Nanobody mutations at the surface of importin subunit beta-1

The target is a portion of importin subunit beta-1, a nuclear transport receptor, from flowering plants. The binding site lies mostly on helices, with a few residues from adjoining loops.

Target sequence: MFVMPMLQSAAELSAHTSEADDEKLEYTNLLRNGILEAYSGIFQGIKNSTKTQLLIPHALHILQFLHSIYMEKDMDDVVMKTAIGVLGDLADTLGSNASSLFQQSLSSRDILSECLSSEDHLIKESAEWARLAIGRAIYV

Starting nanobody: QLQLVESGGGLVQAGGSLRLSCTASGSAGSMGWFRQGPGKEREFVAYIGVKRGNTYYADSVKGRFTISRDNAKNTLYLQMNSLKSEDTAVYYCAAIDLERGYENVWGKGTRVTVSS

The two are predicted to dock like this:
Amino acid sequence: MFVMPMLQSAAELSAHTSEADDEKLEYTNLLRNGILEAYSGIFQGIKNSTKTQLLIPHALHILQFLHSIYMEKDMDDVVMKTAIGVLGDLADTLGSNASSLFQQSLSSRDILSECLSSEDHLIKESAEWARLAIGRAIYV
Amino acid sequence: QLQLVESGGGLVQAGGSLRLSCTASGSAGSMGWFRQGPGKEREFVAYIGVKRGNTYYADSVKGRFTISRDNAKNTLYLQMNSLKSEDTAVYYCAAIDLERGYENVWGKGTRVTVSS
Repeated sequence: MFVMPMLQSAAELSAHTSEADDEKLEYTNLLRNGILEAYSGIFQGIKNSTKTQLLIPHALHILQFLHSIYMEKDMDDVVMKTAIGVLGDLADTLGSNASSLFQQSLSSRDILSECLSSEDHLIKESAEWARLAIGRAIYV
Repeated sequence: QLQLVESGGGLVQAGGSLRLSCTASGSAGSMGWFRQGPGKEREFVAYIGVKRGNTYYADSVKGRFTISRDNAKNTLYLQMNSLKSEDTAVYYCAAIDLERGYENVWGKGTRVTVSS
């Protein structure tokens, strides 16, 4: 997985920005969304293959990235919708290989709880799907 | 770095009650309780979220356990009522460290034994 270290570096850089003028924040959120969609594309490309095992070493820092987006003071709804989708995709792709990770993750519980309570109907629907995917990963 | 110290464990008869405490030394985000019975994997019990203070419980403890947090004392509580022998476990406090990352930080655990 050559692209994974590059995505991790980009995710870590975008997650540590503390500066918040409107134009810089907008560009940061576009970058975050691009990183999230790249993760989703990778998950879809390897789903149901023997290569899913290659994601296991990366799962923790992907969760850390998702949680850093959740913790942003002015959380962007578009980015958060993509983030909850990636959470579900990670669980769905890894399946039972991620059982221990998801059982113990406070980060995924934070993200799920917030999105399940969202006033945004699309975020809430994505969160319900992610909840089911995580449940299957834990209990399969 | 964030450290968590649990207390309040002990021996109690079935049907009894016990209150666990967990004091955090540092900036803690969301916090929760997990438990590990003999020969079993650690399992989720309850958590309380950092943003809204929302609570969530495992089905096996819902209605019997209450999680709460005193932010002034930086302390997490678990009130355990109507205890059953299946609740026997080492109970671990967990929290997200807001300053060092977003992984769980774990306490050393406190033992709860429920006798019949």

All structures and outcomes here come from computational prediction of the interface, not from measurement. Numbering is sequential along each chain rather than by an antibody scheme. Each candidate mutates the current lead, initially the starting nanobody.

1. Is the interaction with the target likely to be reinforced by G32L? Result: No, likely much undermined. Binder Gly32 only grazes target Leu106, and with leucine there the nanobody cannot be placed reliably. This suggests there is little room for a large side chain.

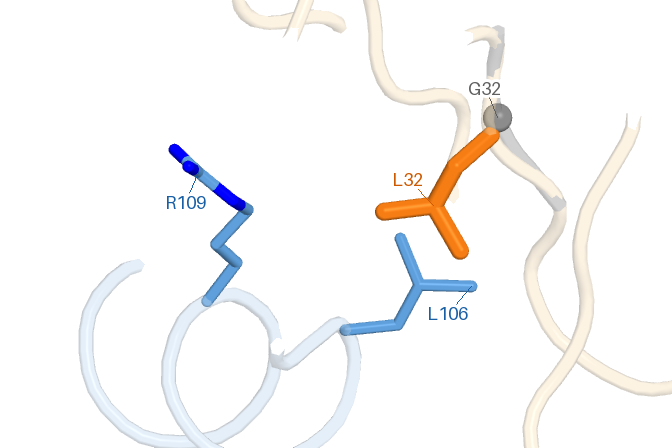
G32L near target Leu106 and Arg109, overlaid on the earlier pose, with the old residue gray, the new orange and the target blue. Throughout, dashed lines are the polar contacts of just the one model drawn; a bond that most other predictions lack is treated as absent in the text.

2. Does L98H hurt or help binding to the target? Result: It is predicted to help, and this candidate becomes the current lead. Leucine and histidine both merely brush target Met71, so the contacts do not explain the gain.

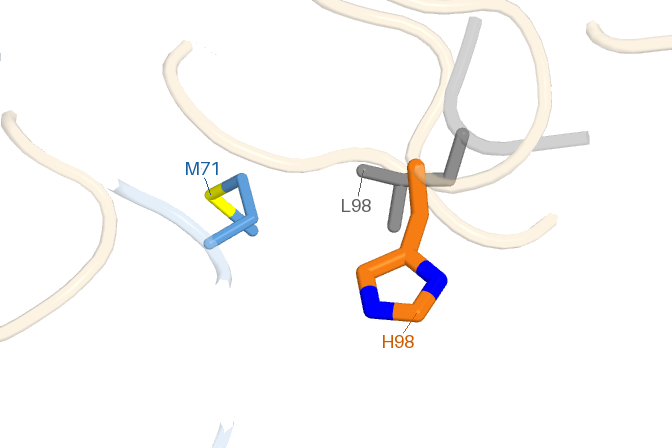
L98H beside target Met71.

3. Following G101D, how does the binder compare with the current lead? Result: It is predicted to bind worse. Glycine lightly touches target Gln64 and His67, while aspartate grazes only Gln64. Binder Tyr47 also trades hydrogen bonds to target Arg109 and Ser113 for one to Asp110. A side chain at 101 may disturb how the nanobody sits.

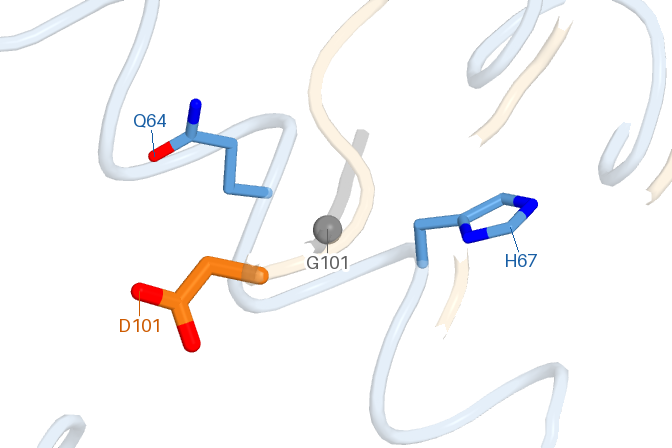
G101D with target Gln64 and His67.

4. How, does K51R change binding? Result: It erodes predicted binding. Both residues rest against target Tyr70 and hydrogen-bond to its backbone, and arginine also reaches target Met75 and Glu114. The added contacts leave the decline unexplained.

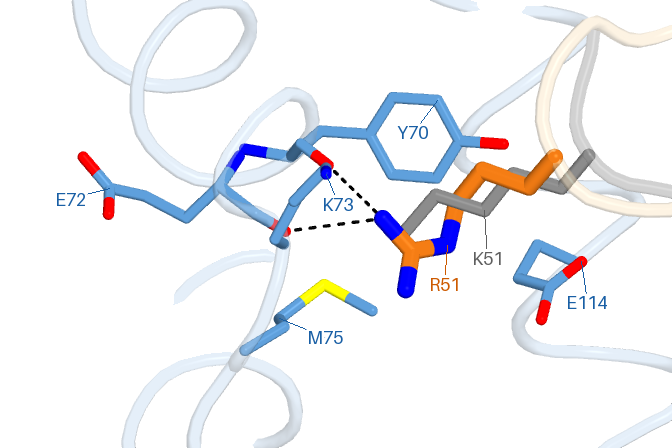
K51R among target Tyr70, Met75 and Glu114.

5. Does N104S make this nanobody a weaker binder? Result: Yes, weaker in the prediction. Binder Asn104 hydrogen-bonds to the backbone of target Gln104 and Leu106 and lies against Leu106. Serine keeps no lasting contact, probably because it is too short to reach this loop.

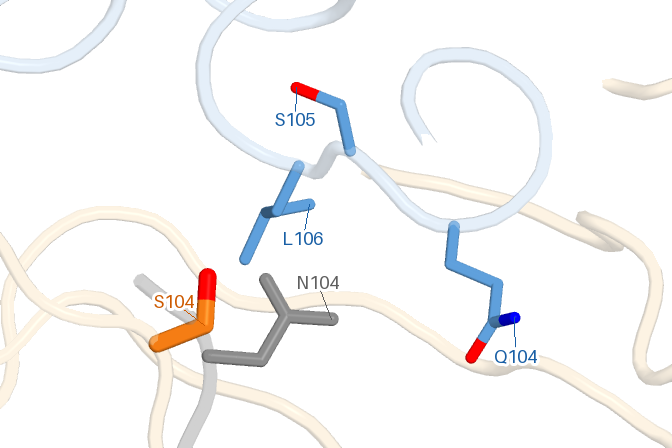
N104S beside target Gln104, Ser105 and Leu106.

6. Is the interaction likely to be reinforced by V50W/I96V? Result: Yes, likely reinforced, and both mutations enter the current lead. Binder Trp50 keeps valine's contact with target Met71 and its backbone hydrogen bond to target Asp110, but no longer leans on Tyr70. Binder Val96 retains target Leu106 and Ser107 and adds His67. The backbones of binder Asp97 and His98 gain hydrogen bonds to that histidine, and binder Lys51 gains one to the target's Glu72 backbone. The binder's loop may settle closer, though neither mutation can be credited alone.

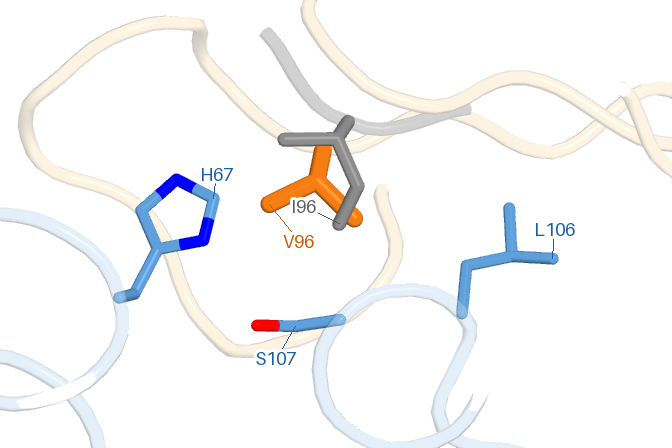
I96V with target His67, Leu106 and Ser107.

7. Does H98F/Y102H hurt or help binding? Result: It hurts predicted binding greatly. Binder Phe98 still meets target Met71 but loses the backbone hydrogen bond to His67. Binder Tyr102 spans target Leu60, Leu63, Gln64, Ser105, Ser107 and Ser108, hydrogen-bonding to Ser105 and the Leu101 backbone. Histidine gains a backbone bond to target Gln64 but loses the serines and Leu101. Its shorter reach may matter, although the two mutations are not separated.

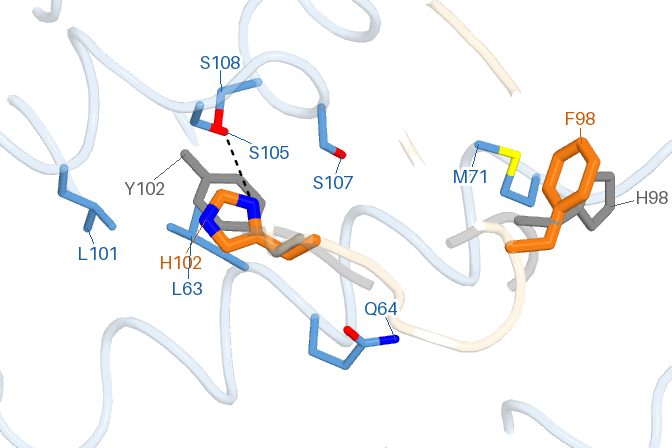
H98F/Y102H with target Leu63, Gln64, Met71, Leu101 and Ser105.

8. Following Y47K/Y56R, how does the binder compare with the current lead? Result: It is expected to bind far worse. Binder Tyr47 lies across target Leu106, Arg109 and Asp110, and binder Tyr56 rests on target Ser113. In the candidate's different pose, Lys47 hydrogen-bonds to target Ser113 and touches Glu114, while Arg56 bonds to target Ser117. Flexible, charged side chains seem unable to replace this pair of flat rings.

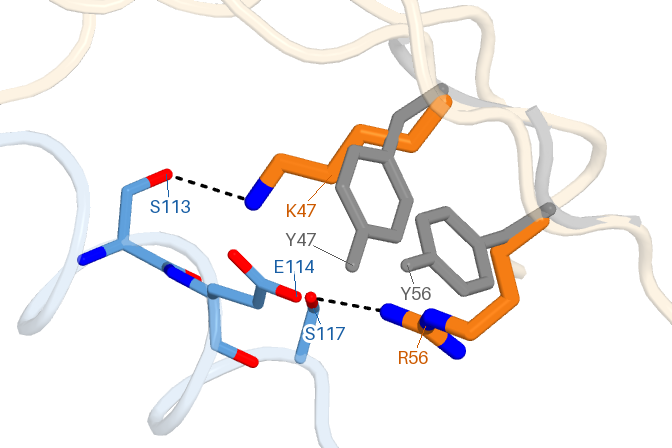
Y47K/Y56R near target Ser113, Glu114 and Ser117, with the old binder overlaid on the new pose.

9. How does V96T/R100A change binding? Result: It leaves computed binding about as is, and neither mutation is kept. Threonine, shaped much like valine, preserves contact with target His67, Leu106 and Ser107. Binder Arg100 only skims target Ala15, His16, Gln64 and His67, and alanine skims just Gln64, so the arginine probably contributes little.

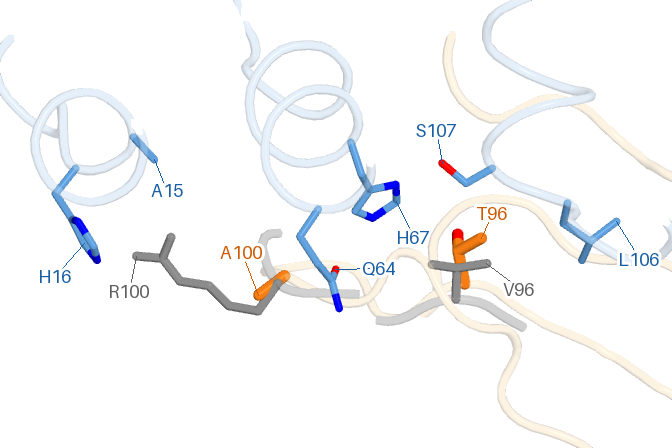
V96T/R100A with target Gln64, His67, Leu106 and Ser107.

10. Does G101H/N104V make this nanobody a weaker binder? Result: Yes, it is predicted to be far weaker. In the current lead, the Gly101 backbone hydrogen-bonds to target His67, and Asn104 bonds to the backbone of target Gln104 and Leu106. The candidate has no dependable placement. Valine's side chain cannot form hydrogen bonds and histidine may strain the loop, so either or both could be responsible.

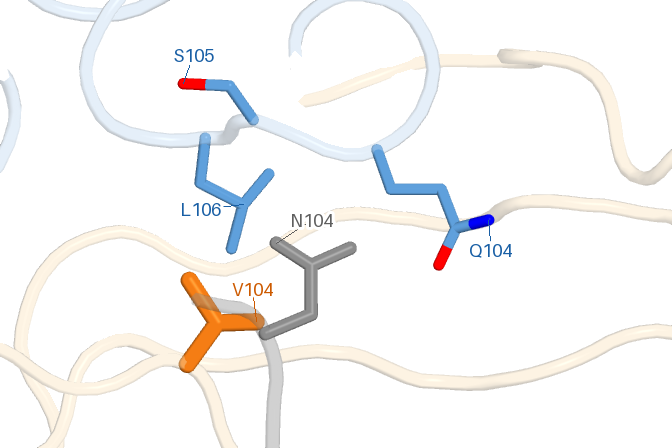
N104V near target Gln104, Ser105 and Leu106.

11. Is the interaction likely to be reinforced by S30N/K51L? Result: Yes, likely reinforced, making this candidate the current lead. Binder Asn30 keeps serine's hydrogen bond to target Asp110, and its packing moves from Asp110 to Met71. Binder Leu51 gives up lysine's bonds to the backbone of target Tyr70 and Glu72, but still touches Tyr70 and Glu114 and adds Lys73. Binder Trp50 gains contact with target Tyr70 and Lys73 and a hydrogen bond to the Met71 backbone. Removing a positive charge near target Lys73 may help, but neither mutation is tested alone.

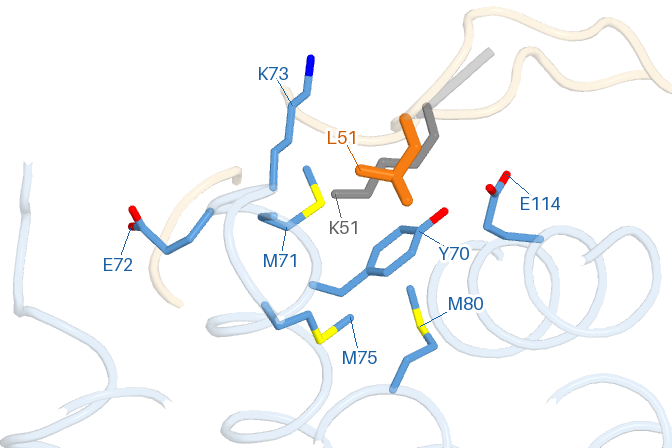
K51L among target Tyr70, Glu72, Lys73 and Glu114.

12. Does N30S/G101N hurt or help binding? Result: It hurts modelled binding severely. Binder Ser30 keeps the bond to target Asp110 but loses Met71, while binder Asn101 hydrogen-bonds to target Gln64, which glycine only brushes. The pose shifts, and binder Tyr47 and Trp50 lose their packing against target Leu106 and Tyr70, respectively. This fits a preference for glycine at 101, though the reversion at 30 may contribute.

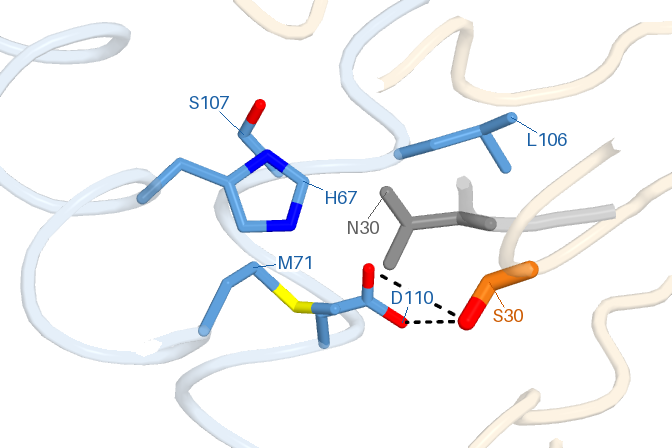
N30S with target Met71 and Asp110.

13. Following V96E, how does the binder compare with the current lead? Result: It is predicted to bind far worse. Valine rests against target His67, whereas glutamate contacts and hydrogen-bonds to target Leu106 and Ser107. Binder Arg42 also loses its bonds to target Gln104. Burying a charge probably costs more than the new bonds repay.

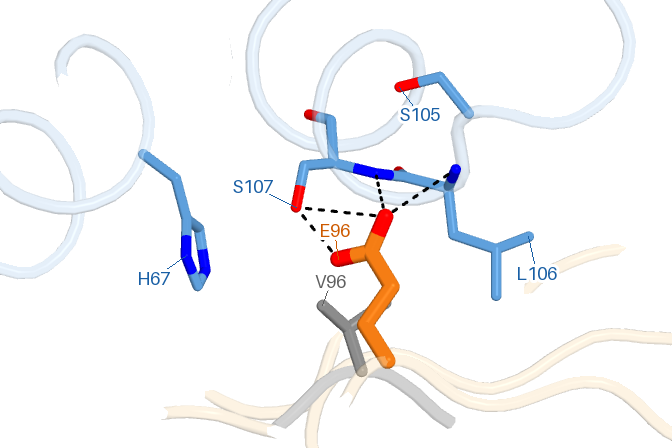
V96E with target His67, Leu106 and Ser107.

14. How does A94I change binding? Result: It sharply erodes predicted binding. The methyl group of binder Ala94 sits against target Leu106, and isoleucine yields no trustworthy model of the complex. The branched side chain likely overfills this space.

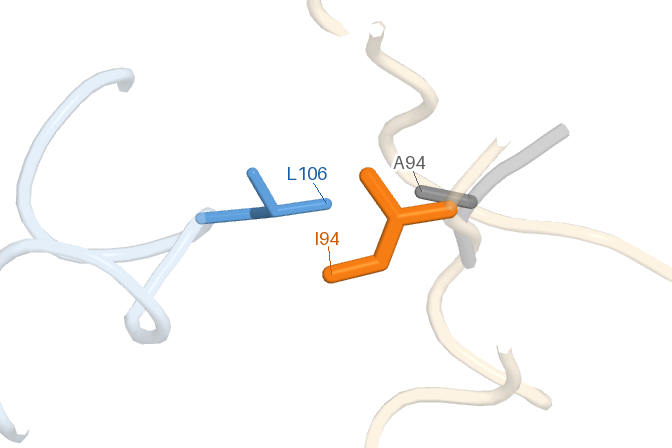
A94I beside target Leu106.

15. Does Y102K make this nanobody a weaker binder? Result: Yes, far weaker by prediction. Binder Tyr102 nestles among target Leu60, Leu63, Gln64, Leu101, Ser107 and Ser108, hydrogen-bonding to Ser105, Ser108 and the Leu101 backbone. With lysine, no reliable binding mode emerges. A flexible, charged chain probably suits this leucine-lined patch poorly.

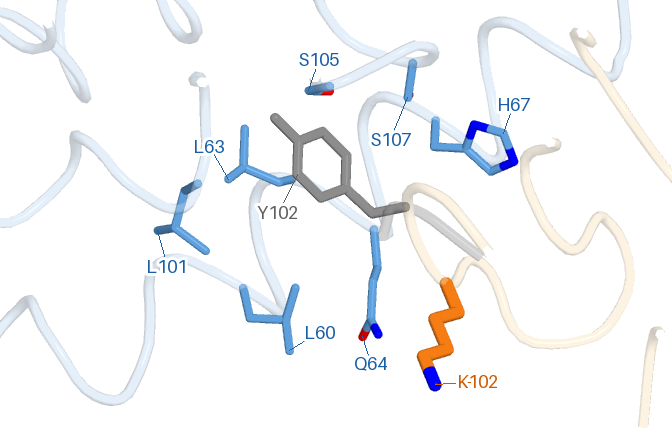
Y102K overlaid on the earlier pose, near target Leu60, Leu63, Leu101 and Ser105.

The best design overall is candidate 11, which carries S30N/V50W/K51L/I96V/L98H. It is predicted to bind far better than the starting nanobody, with a confidently modelled interface.

Final sequence: QLQLVESGGGLVQAGGSLRLSCTASGSAGNMGWFRQGPGKEREFVAYIGWLRGNTYYADSVKGRFTISRDNAKNTLYLQMNSLKSEDTAVYYCAAVDHERGYENVWGKGTRVTVSS

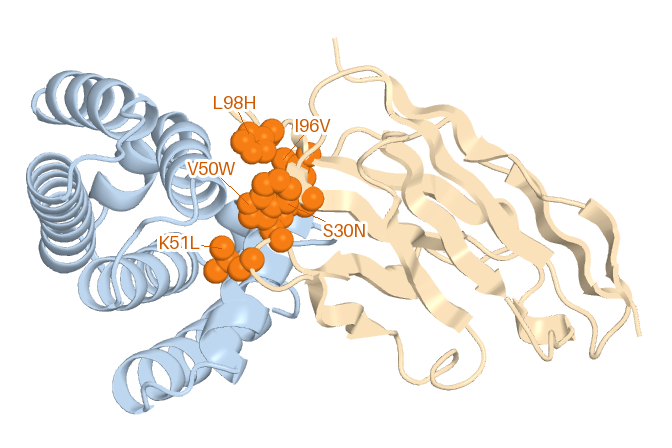
The final complex, with the target pale blue, the binder pale orange and the mutated side chains as orange spheres.

Against this target, the predictions favor tyrosine at binder position 102, where a ring and hydroxyl can serve both the target's leucines and its serines. They also favor keeping the binder's Tyr47 and Tyr56 along the target helix bearing Arg109 and Ser113. Around target Leu106, the binder fares best with small residues at 32 and 94, an uncharged, valine-sized residue at 96, and asparagine at 104 to bond with the target backbone.

Near target Tyr70, Met71 and Lys73, the favored binder combination is hydrophobic Trp50 and Leu51 with polar Asn30 and His98, though only His98 is supported by a single mutation. The predictions argue against bulk at binder positions 32 and 94, negative charge at 96, arginine at 51, and replacing Gly101, Tyr102 or Asn104. Added contacts or hydrogen bonds at one position do not by themselves improve predicted binding.